# Designing a minibinder for a Campylobacter concisus beta-lactamase

Target, the beta-lactamase from Campylobacter concisus: MFKNFILTAVAILFISGCGRAEKIARIEQKCANNEAVWCLKLGKTYARRDINKGVMYYQKACDLGDKRGCYRLAVLLNSKSINSKKDNETIVKSLTKSCDLGTPKACFELGEYYEDDPKMQSKANELFAKSCEQRFGLACYKLADFYGEKNDAATQKSYLELACKYRYKVACEEVAEDKK

Starting design, a 70-residue minibinder: MLTKEETEKLIEILSKNGKPTQEEKDILYALYDKAEQNDDIQDLIFARLALGGPNPVAEEEVEIALEKAA

Computed backbone of the complex, before any changes:
């Protein structure tokens, strides 16, 4: 009886370890069967443990049309100490896809990327407008700043009001001061 | 489920200028694990840890993320 109890206790602990490995293997199988939500879960699991696996699984989630996978792929690649030219191209592609799929912060971050080059300001503003239309208040505020610099006070005011409406509190303070 | 105090601390760390200190990173990792059922909160924390820069709309994004989960 005592020997059977010890063997049972060891078997239970060993089975628990195998159970977790089997659960991970099942999730990997679901991702391999093109279920994007499970690819996203694996990307999250590996992002802090094995960045190459995190990238691989987020890439697959993005390829399957998961907008969060596209966004997380860009963030994970951008976190690397050294980014190759291919990594930078993938960041832009994945932000573009995430933006097109309806992630307003992806549109905003891509707009900031193009804003670094003054020759690309028109592209940046298109992306800020897309982000603002998706109710990202800071993007509306970026457009208000642009039109303020162009001395278009009416358009600036319209974008300030949208920025406030979409919960960018700095814009709300500016709208309130204008009405005093 | 983040408490009011944890939510306020998260917003503070997400919005603070400069890179998080090691103590702040430890807090962010703990909040990341606690928020496992809120992908939006986890994304905000991950971006802060990965990119290091402050989030100028941290309070608004955290509020929206919590409202969607409610």
């Amino acid at each position: 009886m005592f020997k059977n109890f010890i063997l049972t206790a060891v078997a239970i602990l060993f089975i628990s370890g195998c159970g977790r490995a089997e659960k991970i293997a099942r999730i990997e199988q679901k991702c391999a069967n093109n279920e994007a939500v499970w690819c996203l879960k694996l990307g999250k699991t590996y992002a802090r443990r094995d960045i190459n696996k995190g990238v691989m699984y987020y890439q697959k989630a993005c390829d399957l049309g998961d907008k969060r996978g596209c966004y997380r792929l860009a963030v994970l690649l951008n976190s690397k100490s050294i980014n190759s030219k291919k990594d930078n191209e993938t960041i832009v592609k994945s932000l573009t896809k995430s933006c097109d799929l309806g992630t307003p912060k992806a549109c905003f971050e891509l707009g900031e990327y193009y804003e670094d080059d003054p020759k690309m300001q028109s592209k940046a503003n298109e992306l800020f407008a897309k982000s603002c239309e998706q109710r990202f208040g800071l993007a509306c505020y970026k457009l208000a700043d642009f039109y303020g610099e162009k001395n278009d006070a009416a358009t600036q005011k319209s974008y300030l009001e949208l920025a406030c409406k979409y919960r960018y509190k700095v814009a709300c303070e500016e709208v309130a001061e204008d009405k005093k | 489920m983040l408490t009011k105090e944890e939510t306020e601390k998260l917003i503070e760390i997400l919005s603070k200028n400069g890179k998080p200190t090691q103590e702040e990173k430890d807090i962010l990792y703990a909040l990341y694990d606690k928020a496992e059922q809120n992908d939006d909160i986890q994304d905000l924390i991950f971006a802060r840890l990965a990119l290091g820069g402050p989030n100028p709309v941290a309070e608004e994004e955290v509020e929206i993320a919590l409202e969607k989960a409610a």

The target site is mostly helical and rich in positive charge, with K44, R68, R72, K105 and K169 on helices and R48 and R167 in loops. Its uncharged surface comes from A47, Y71, V75, L76, N78, S79 and L138 on helices and F136 and Y168 in loops. The binder meets it with helices 2, 3 and 4 and the loop before helix 4.

All structures and outcomes here are model predictions, and experiments might show something different. Each variant makes one edit to the binder and is compared with the current lead, which is initially the starting design.

## Variant 1

Problem: What does D33->A, in binder helix 2, do to binding?

Solution: It is predicted to impair binding severely. Binder D33 forms a salt bridge with target R48, which alanine cannot do, and the variant has no reliable bound structure. The charge pair probably helps anchor helix 2. The starting design remains the lead.

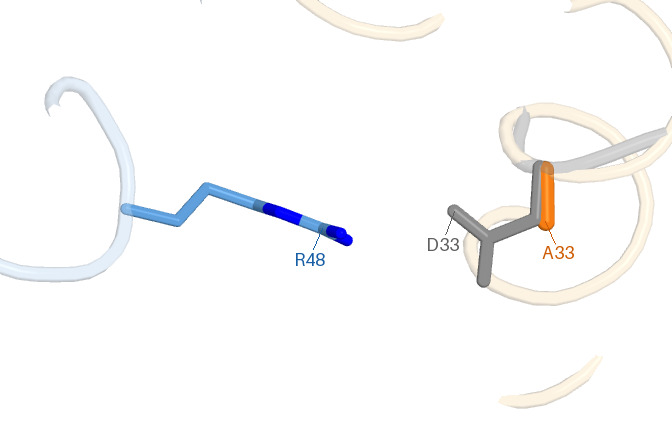
D33->A laid onto the earlier design's pose, with the old side chain gray, the new one orange and target R48 blue. These views use one predicted model apiece and draw its polar contacts as dashes; a bond that most other predictions lack is treated as absent in the text.

## Variant 2

Problem: How does E60->D, in binder helix 4, compare with the current lead?

Solution: It comes out far behind in the prediction. Binder E60 rests against target R167 and hydrogen bonds to the backbone of target K169. Aspartate holds the same charge closer to the helix, perhaps where it is poorly accommodated, but the variant's placement is too uncertain to tell. The edit is dropped.

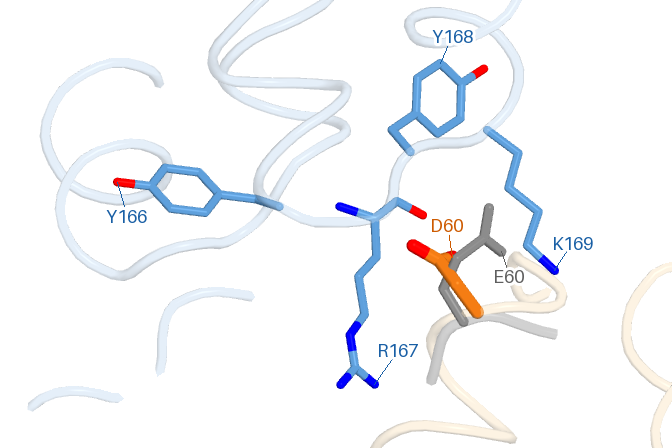
E60->D laid onto the earlier design's pose, beside target Y166, R167, Y168 and K169.

## Variant 3

Problem: What is the effect of A47->P in binder helix 3?

Solution: The edit is predicted to improve binding greatly. Binder A47 only grazes target V75, whereas proline sits against both V75 and Y71. Proline often disrupts helices, but here its ring seems to fill space over a hydrophobic patch. Although binder E61 loses its packing against target K105, this variant becomes the current lead.

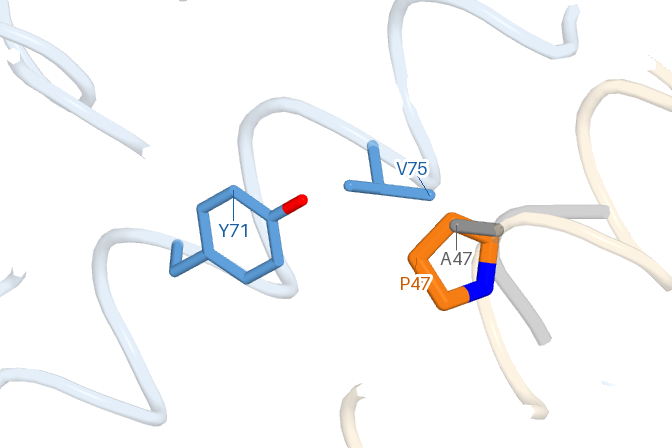
Binder A47->P with target Y71 and V75.

## Variant 4

Problem: With P47 in place, how does the binder respond to Y29->L in helix 2?

Solution: The prediction puts this variant far behind. Binder Y29 lies against target R48, and with leucine the complex cannot be modelled with confidence. An aromatic ring may suit arginine's flat charged group better than a branched side chain does, at least in this design. Y29 stays.

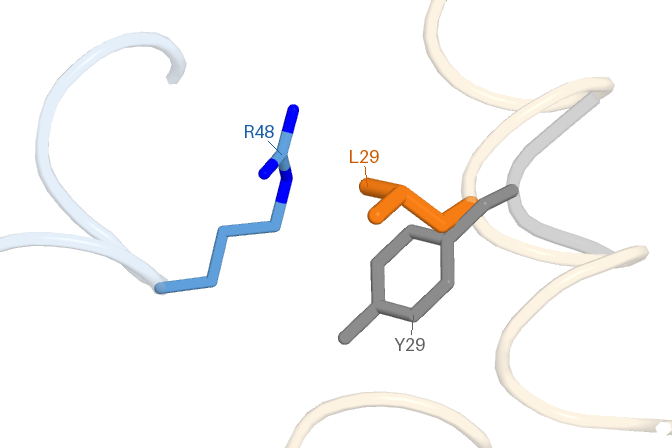
Y29->L with target R48.

## Variant 5

Problem: What happens when I64->K puts a positive charge on binder helix 4?

Solution: This is predicted to be very harmful. Binder I64 leans on target R167, whose side chain has a nonpolar stretch beneath its charged tip. Lysine could be repelled by that tip, though there is no dependable structure to show it. The lead keeps I64.

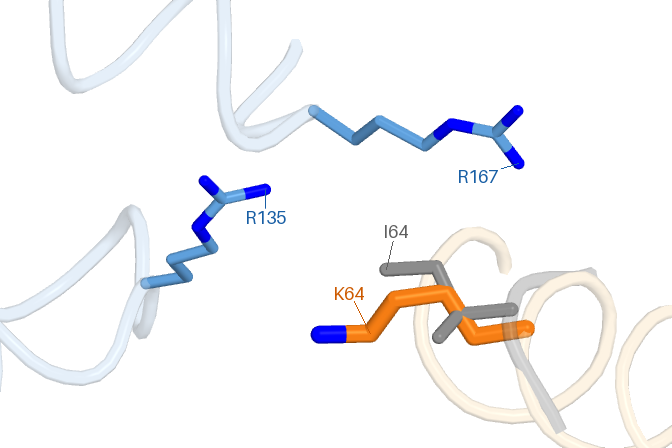
I64->K with target R135 and R167.

## Variant 6

Problem: How does A50->N, in binder helix 3, fare?

Solution: It falls far behind in the prediction. Binder A50 makes only glancing contact with target V75 and S79, and the variant finds no convincing position on the target. Asparagine may be too large or too polar for the gap. Alanine is retained.

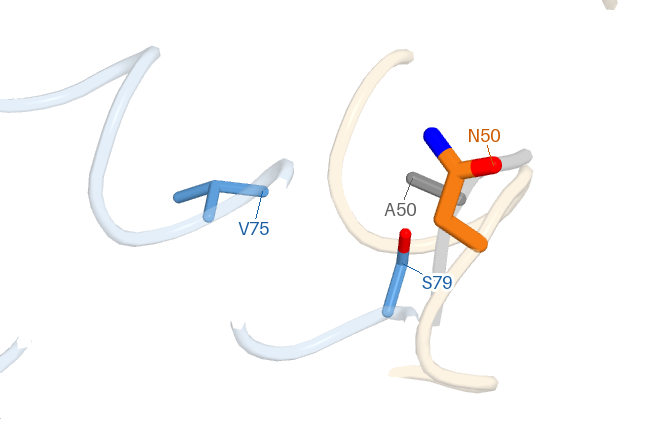
A50->N with target V75 and S79.

## Variant 7

Problem: What does a negative charge, from I64->D, do on binder helix 4?

Solution: It is predicted to impair binding sharply. Aspartate might in principle pair with target R167, but no trustworthy complex emerges. Since both charges fare badly here, the likely need is for the nonpolar contact that isoleucine makes with that arginine. The lead is unchanged.

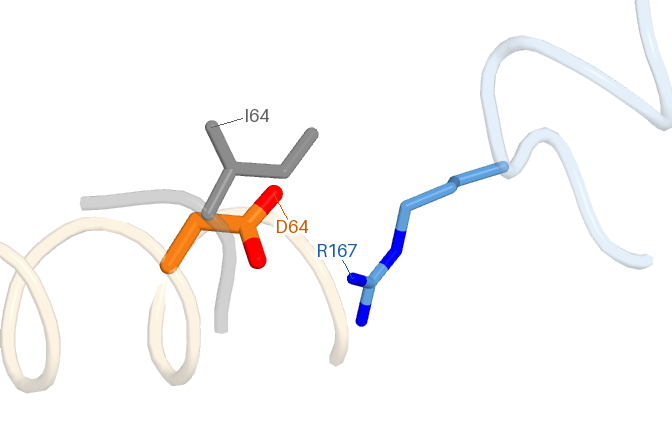
I64->D with target R167.

## Variant 8

Problem: F46->H exchanges one ring for another in binder helix 3. What follows?

Solution: The exchange is predicted to be highly harmful. In the current lead, binder F46 nestles among target A47, R72, V75 and L76. Histidine is smaller and more polar, and probably covers this largely hydrophobic surface poorly, although its own contacts cannot be assigned. F46 stays.

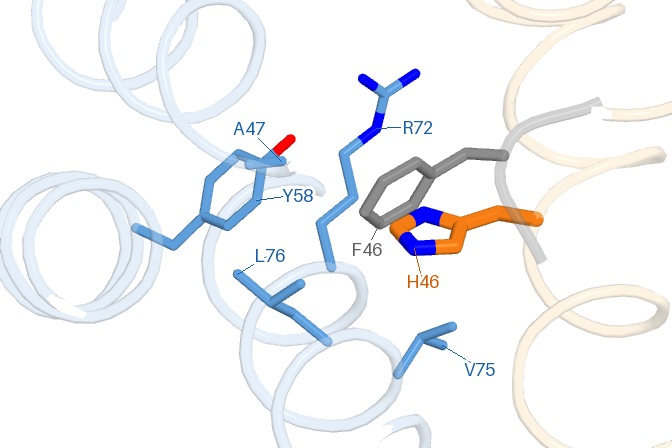
F46->H with target A47, Y58, R72, V75 and L76.

## Variant 9

Problem: What comes of lengthening an acidic side chain in binder helix 3 with D39->E?

Solution: The variant comes out far behind in the prediction. Binder D39 forms salt bridges with target K44 and R68 and also lies against R68. With glutamate, the binding arrangement becomes uncertain. The charge is the same, which suggests that reach matters here. The edit is set aside.

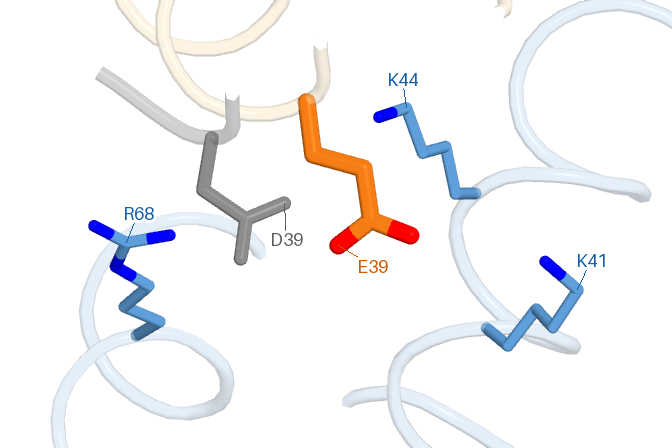
D39->E with target K41, K44 and R68.

## Variant 10

Problem: How does V57->A, in the binder loop before helix 4, affect binding?

Solution: It is predicted to improve binding. Valine touches target F136, L138 and Y168, while alanine keeps L138 and Y168. Compared with the previous lead, the backbone of binder E36 gains a hydrogen bond to target K44, binder E60 gains one to the backbone of target K169, and binder E63 gains a salt bridge with K169. Packing is lost between binder D43 and target R68, and between binder L51 and target V75.

A smaller loop residue may let the whole binder settle differently. The current lead now carries P47 and A57.

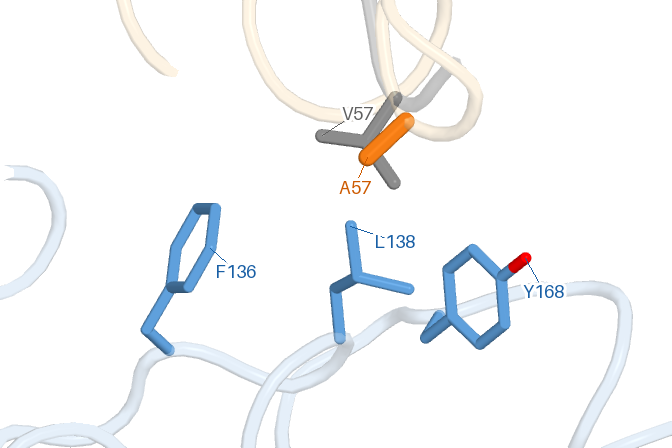
V57->A with target F136, L138 and Y168.

## Variant 11

Problem: What is the result of E60->A in binder helix 4?

Solution: This variant comes out ahead in the prediction. Binder E60 contacts target R167, Y168 and K169 and hydrogen bonds to the K169 backbone, whereas alanine touches only R167. Nearby, binder A57 trades target Y168 for F136.

The hydrogen bond thus appears dispensable. A small neutral residue may avoid the cost of confining a charge at the interface, a cost that could be higher for aspartate, although Variant 2 has a different background. A60 joins P47 and A57 in the current lead.

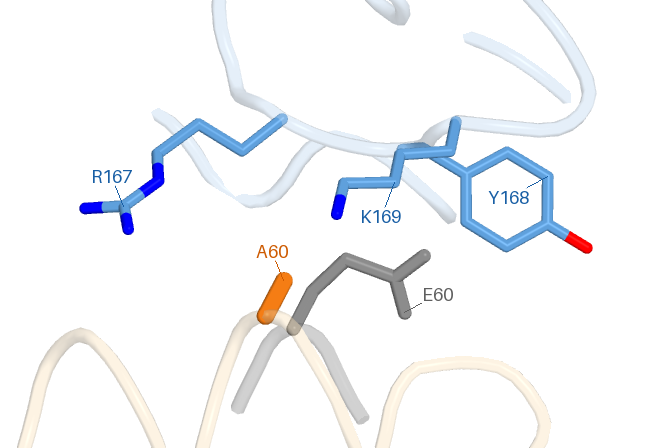
E60->A with target R167, Y168 and K169.

## Variant 12

Problem: Where does A57->W, in the binder loop, rank against the current lead?

Solution: It ranks far behind in the prediction. Binder A57 fits against target F136 and L138, and the tryptophan variant cannot be placed reliably. Together with alanine's advantage over valine, this points to limited room at the loop. A57 is kept.

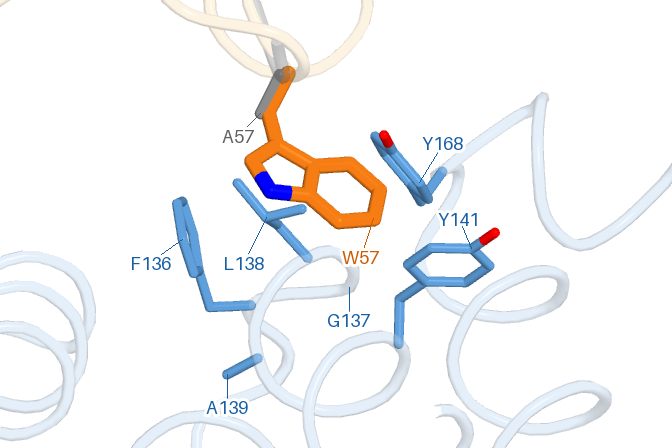
A57->W laid onto the earlier design's pose, among target F136, G137, L138, A139, Y141 and Y168.

## Variant 13

Problem: What does D39->S do in binder helix 3?

Solution: It is predicted to be strongly harmful. In this lead, binder D39 forms salt bridges with target K44 and R72, and meets R68 through packing and a backbone hydrogen bond. Serine's contacts are unresolved, but its lack of charge is a plausible cause. D39 remains.

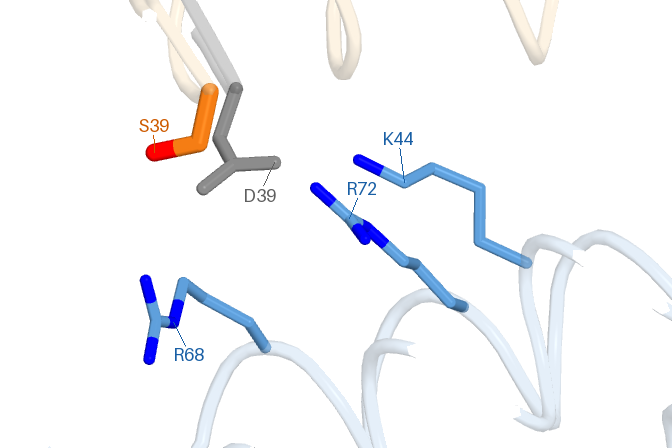
D39->S with target K44, R68 and R72.

## Variant 14

Problem: How does Y29->L in helix 2 fare in a binder that carries P47, A57 and A60?

Solution: Here it is predicted to be harmless, leaving the variant about level with the lead. Tyrosine rests on target R48, while leucine only brushes it. The contrast with Variant 4 suggests that A57 and A60 make the binder less reliant on this contact, though the local contacts do not explain how. With no clear gain, the lead keeps Y29.

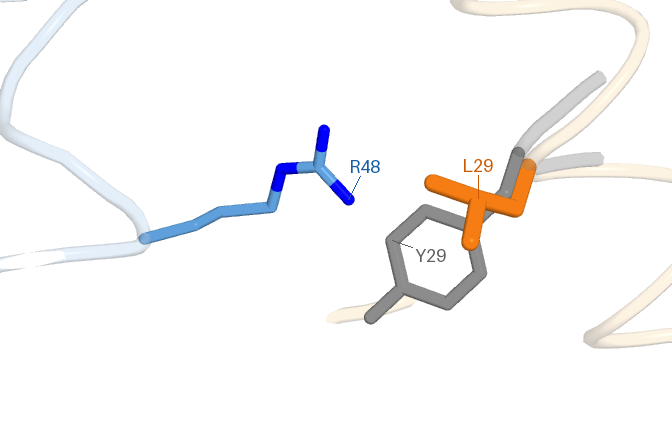
Y29->L beside target R48.

## Variant 15

Problem: What is the consequence of E61->I in binder helix 4?

Solution: The edit is predicted to impair binding greatly. Binder E61 lies against target K105 and F136 and forms a salt bridge with K105. Isoleucine offers nonpolar surface but no charge, and it yields no well-defined complex. The salt bridge is probably the important loss. E61 stays.

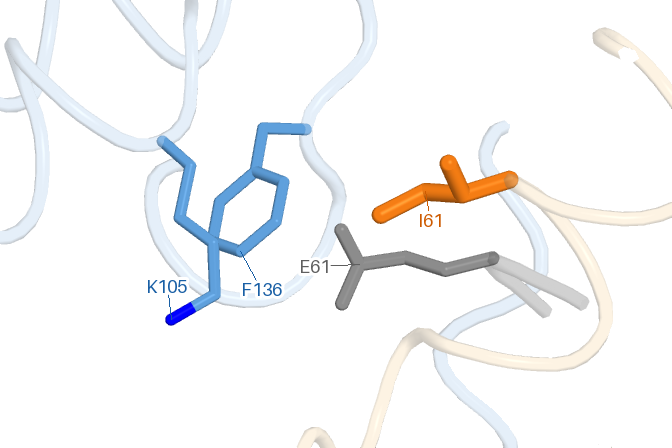
E61->I with target K105 and F136.

## Variant 16

Problem: How does D39->L, in binder helix 3, compare with the current lead?

Solution: The prediction leaves it far behind. Leucine still touches target R68 but loses the backbone hydrogen bond there and the salt bridges to K44 and R72. Binder F46 gains packing with target A47 and R72, as does binder L51 with target V75. However, binder D33 loses its salt bridge to target R48, and binder D43 and E61 lose packing against target R72 and K105, respectively.

The added packing apparently cannot offset these losses. Across glutamate, serine and leucine, the position seems to need both aspartate's charge and its short reach. The edit is not carried forward.

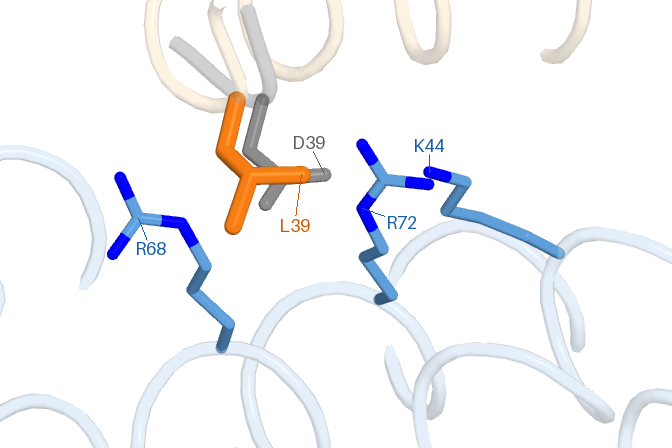
D39->L with target K44, R68 and R72.

## The final design

The best design is Variant 11, which combines A47->P, V57->A and E60->A. It comes out far ahead of the starting design in the prediction, and its interface is modelled with confidence.

Final sequence: MLTKEETEKLIEILSKNGKPTQEEKDILYALYDKAEQNDDIQDLIFPRLALGGPNPAAEAEVEIALEKAA

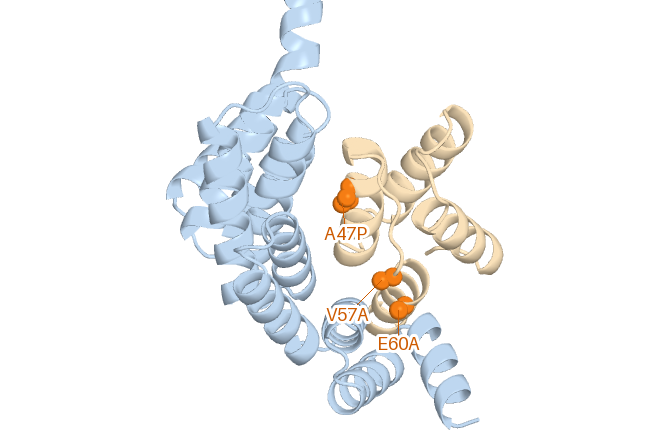
The whole final complex, with the target pale blue, the binder pale orange and the side chains that differ from the start as orange spheres.

## What this target wants from a binder

The predictions favor well-placed acidic side chains facing the target's lysines and arginines. Binder D39, among target K44, R68 and R72, is preferred to every replacement tried. Binder D33 and E61, paired with target R48 and K105, also appear to need their charge. Binder D40, D43, E59, E63 and E67 form further modelled salt bridges, though no variant tests them.

Among these charges, the predictions favor close nonpolar packing: binder F46 against target V75 and L76, proline at binder position 47 against target V75, and binder I64 along target R167. Small side chains are favored at binder positions 50, 57 and 60, where alanine does best of the residues tried. At binder position 29, tyrosine is the safer partner for target R48, since leucine is tolerated in only one of the backgrounds tried.

The predictions argue against bulk at binder position 57, histidine at 46, asparagine at 50 and either charge at 64. They also advise care in swapping aspartate and glutamate, because at binder positions 39 and 60 that small change in length carries a large predicted cost.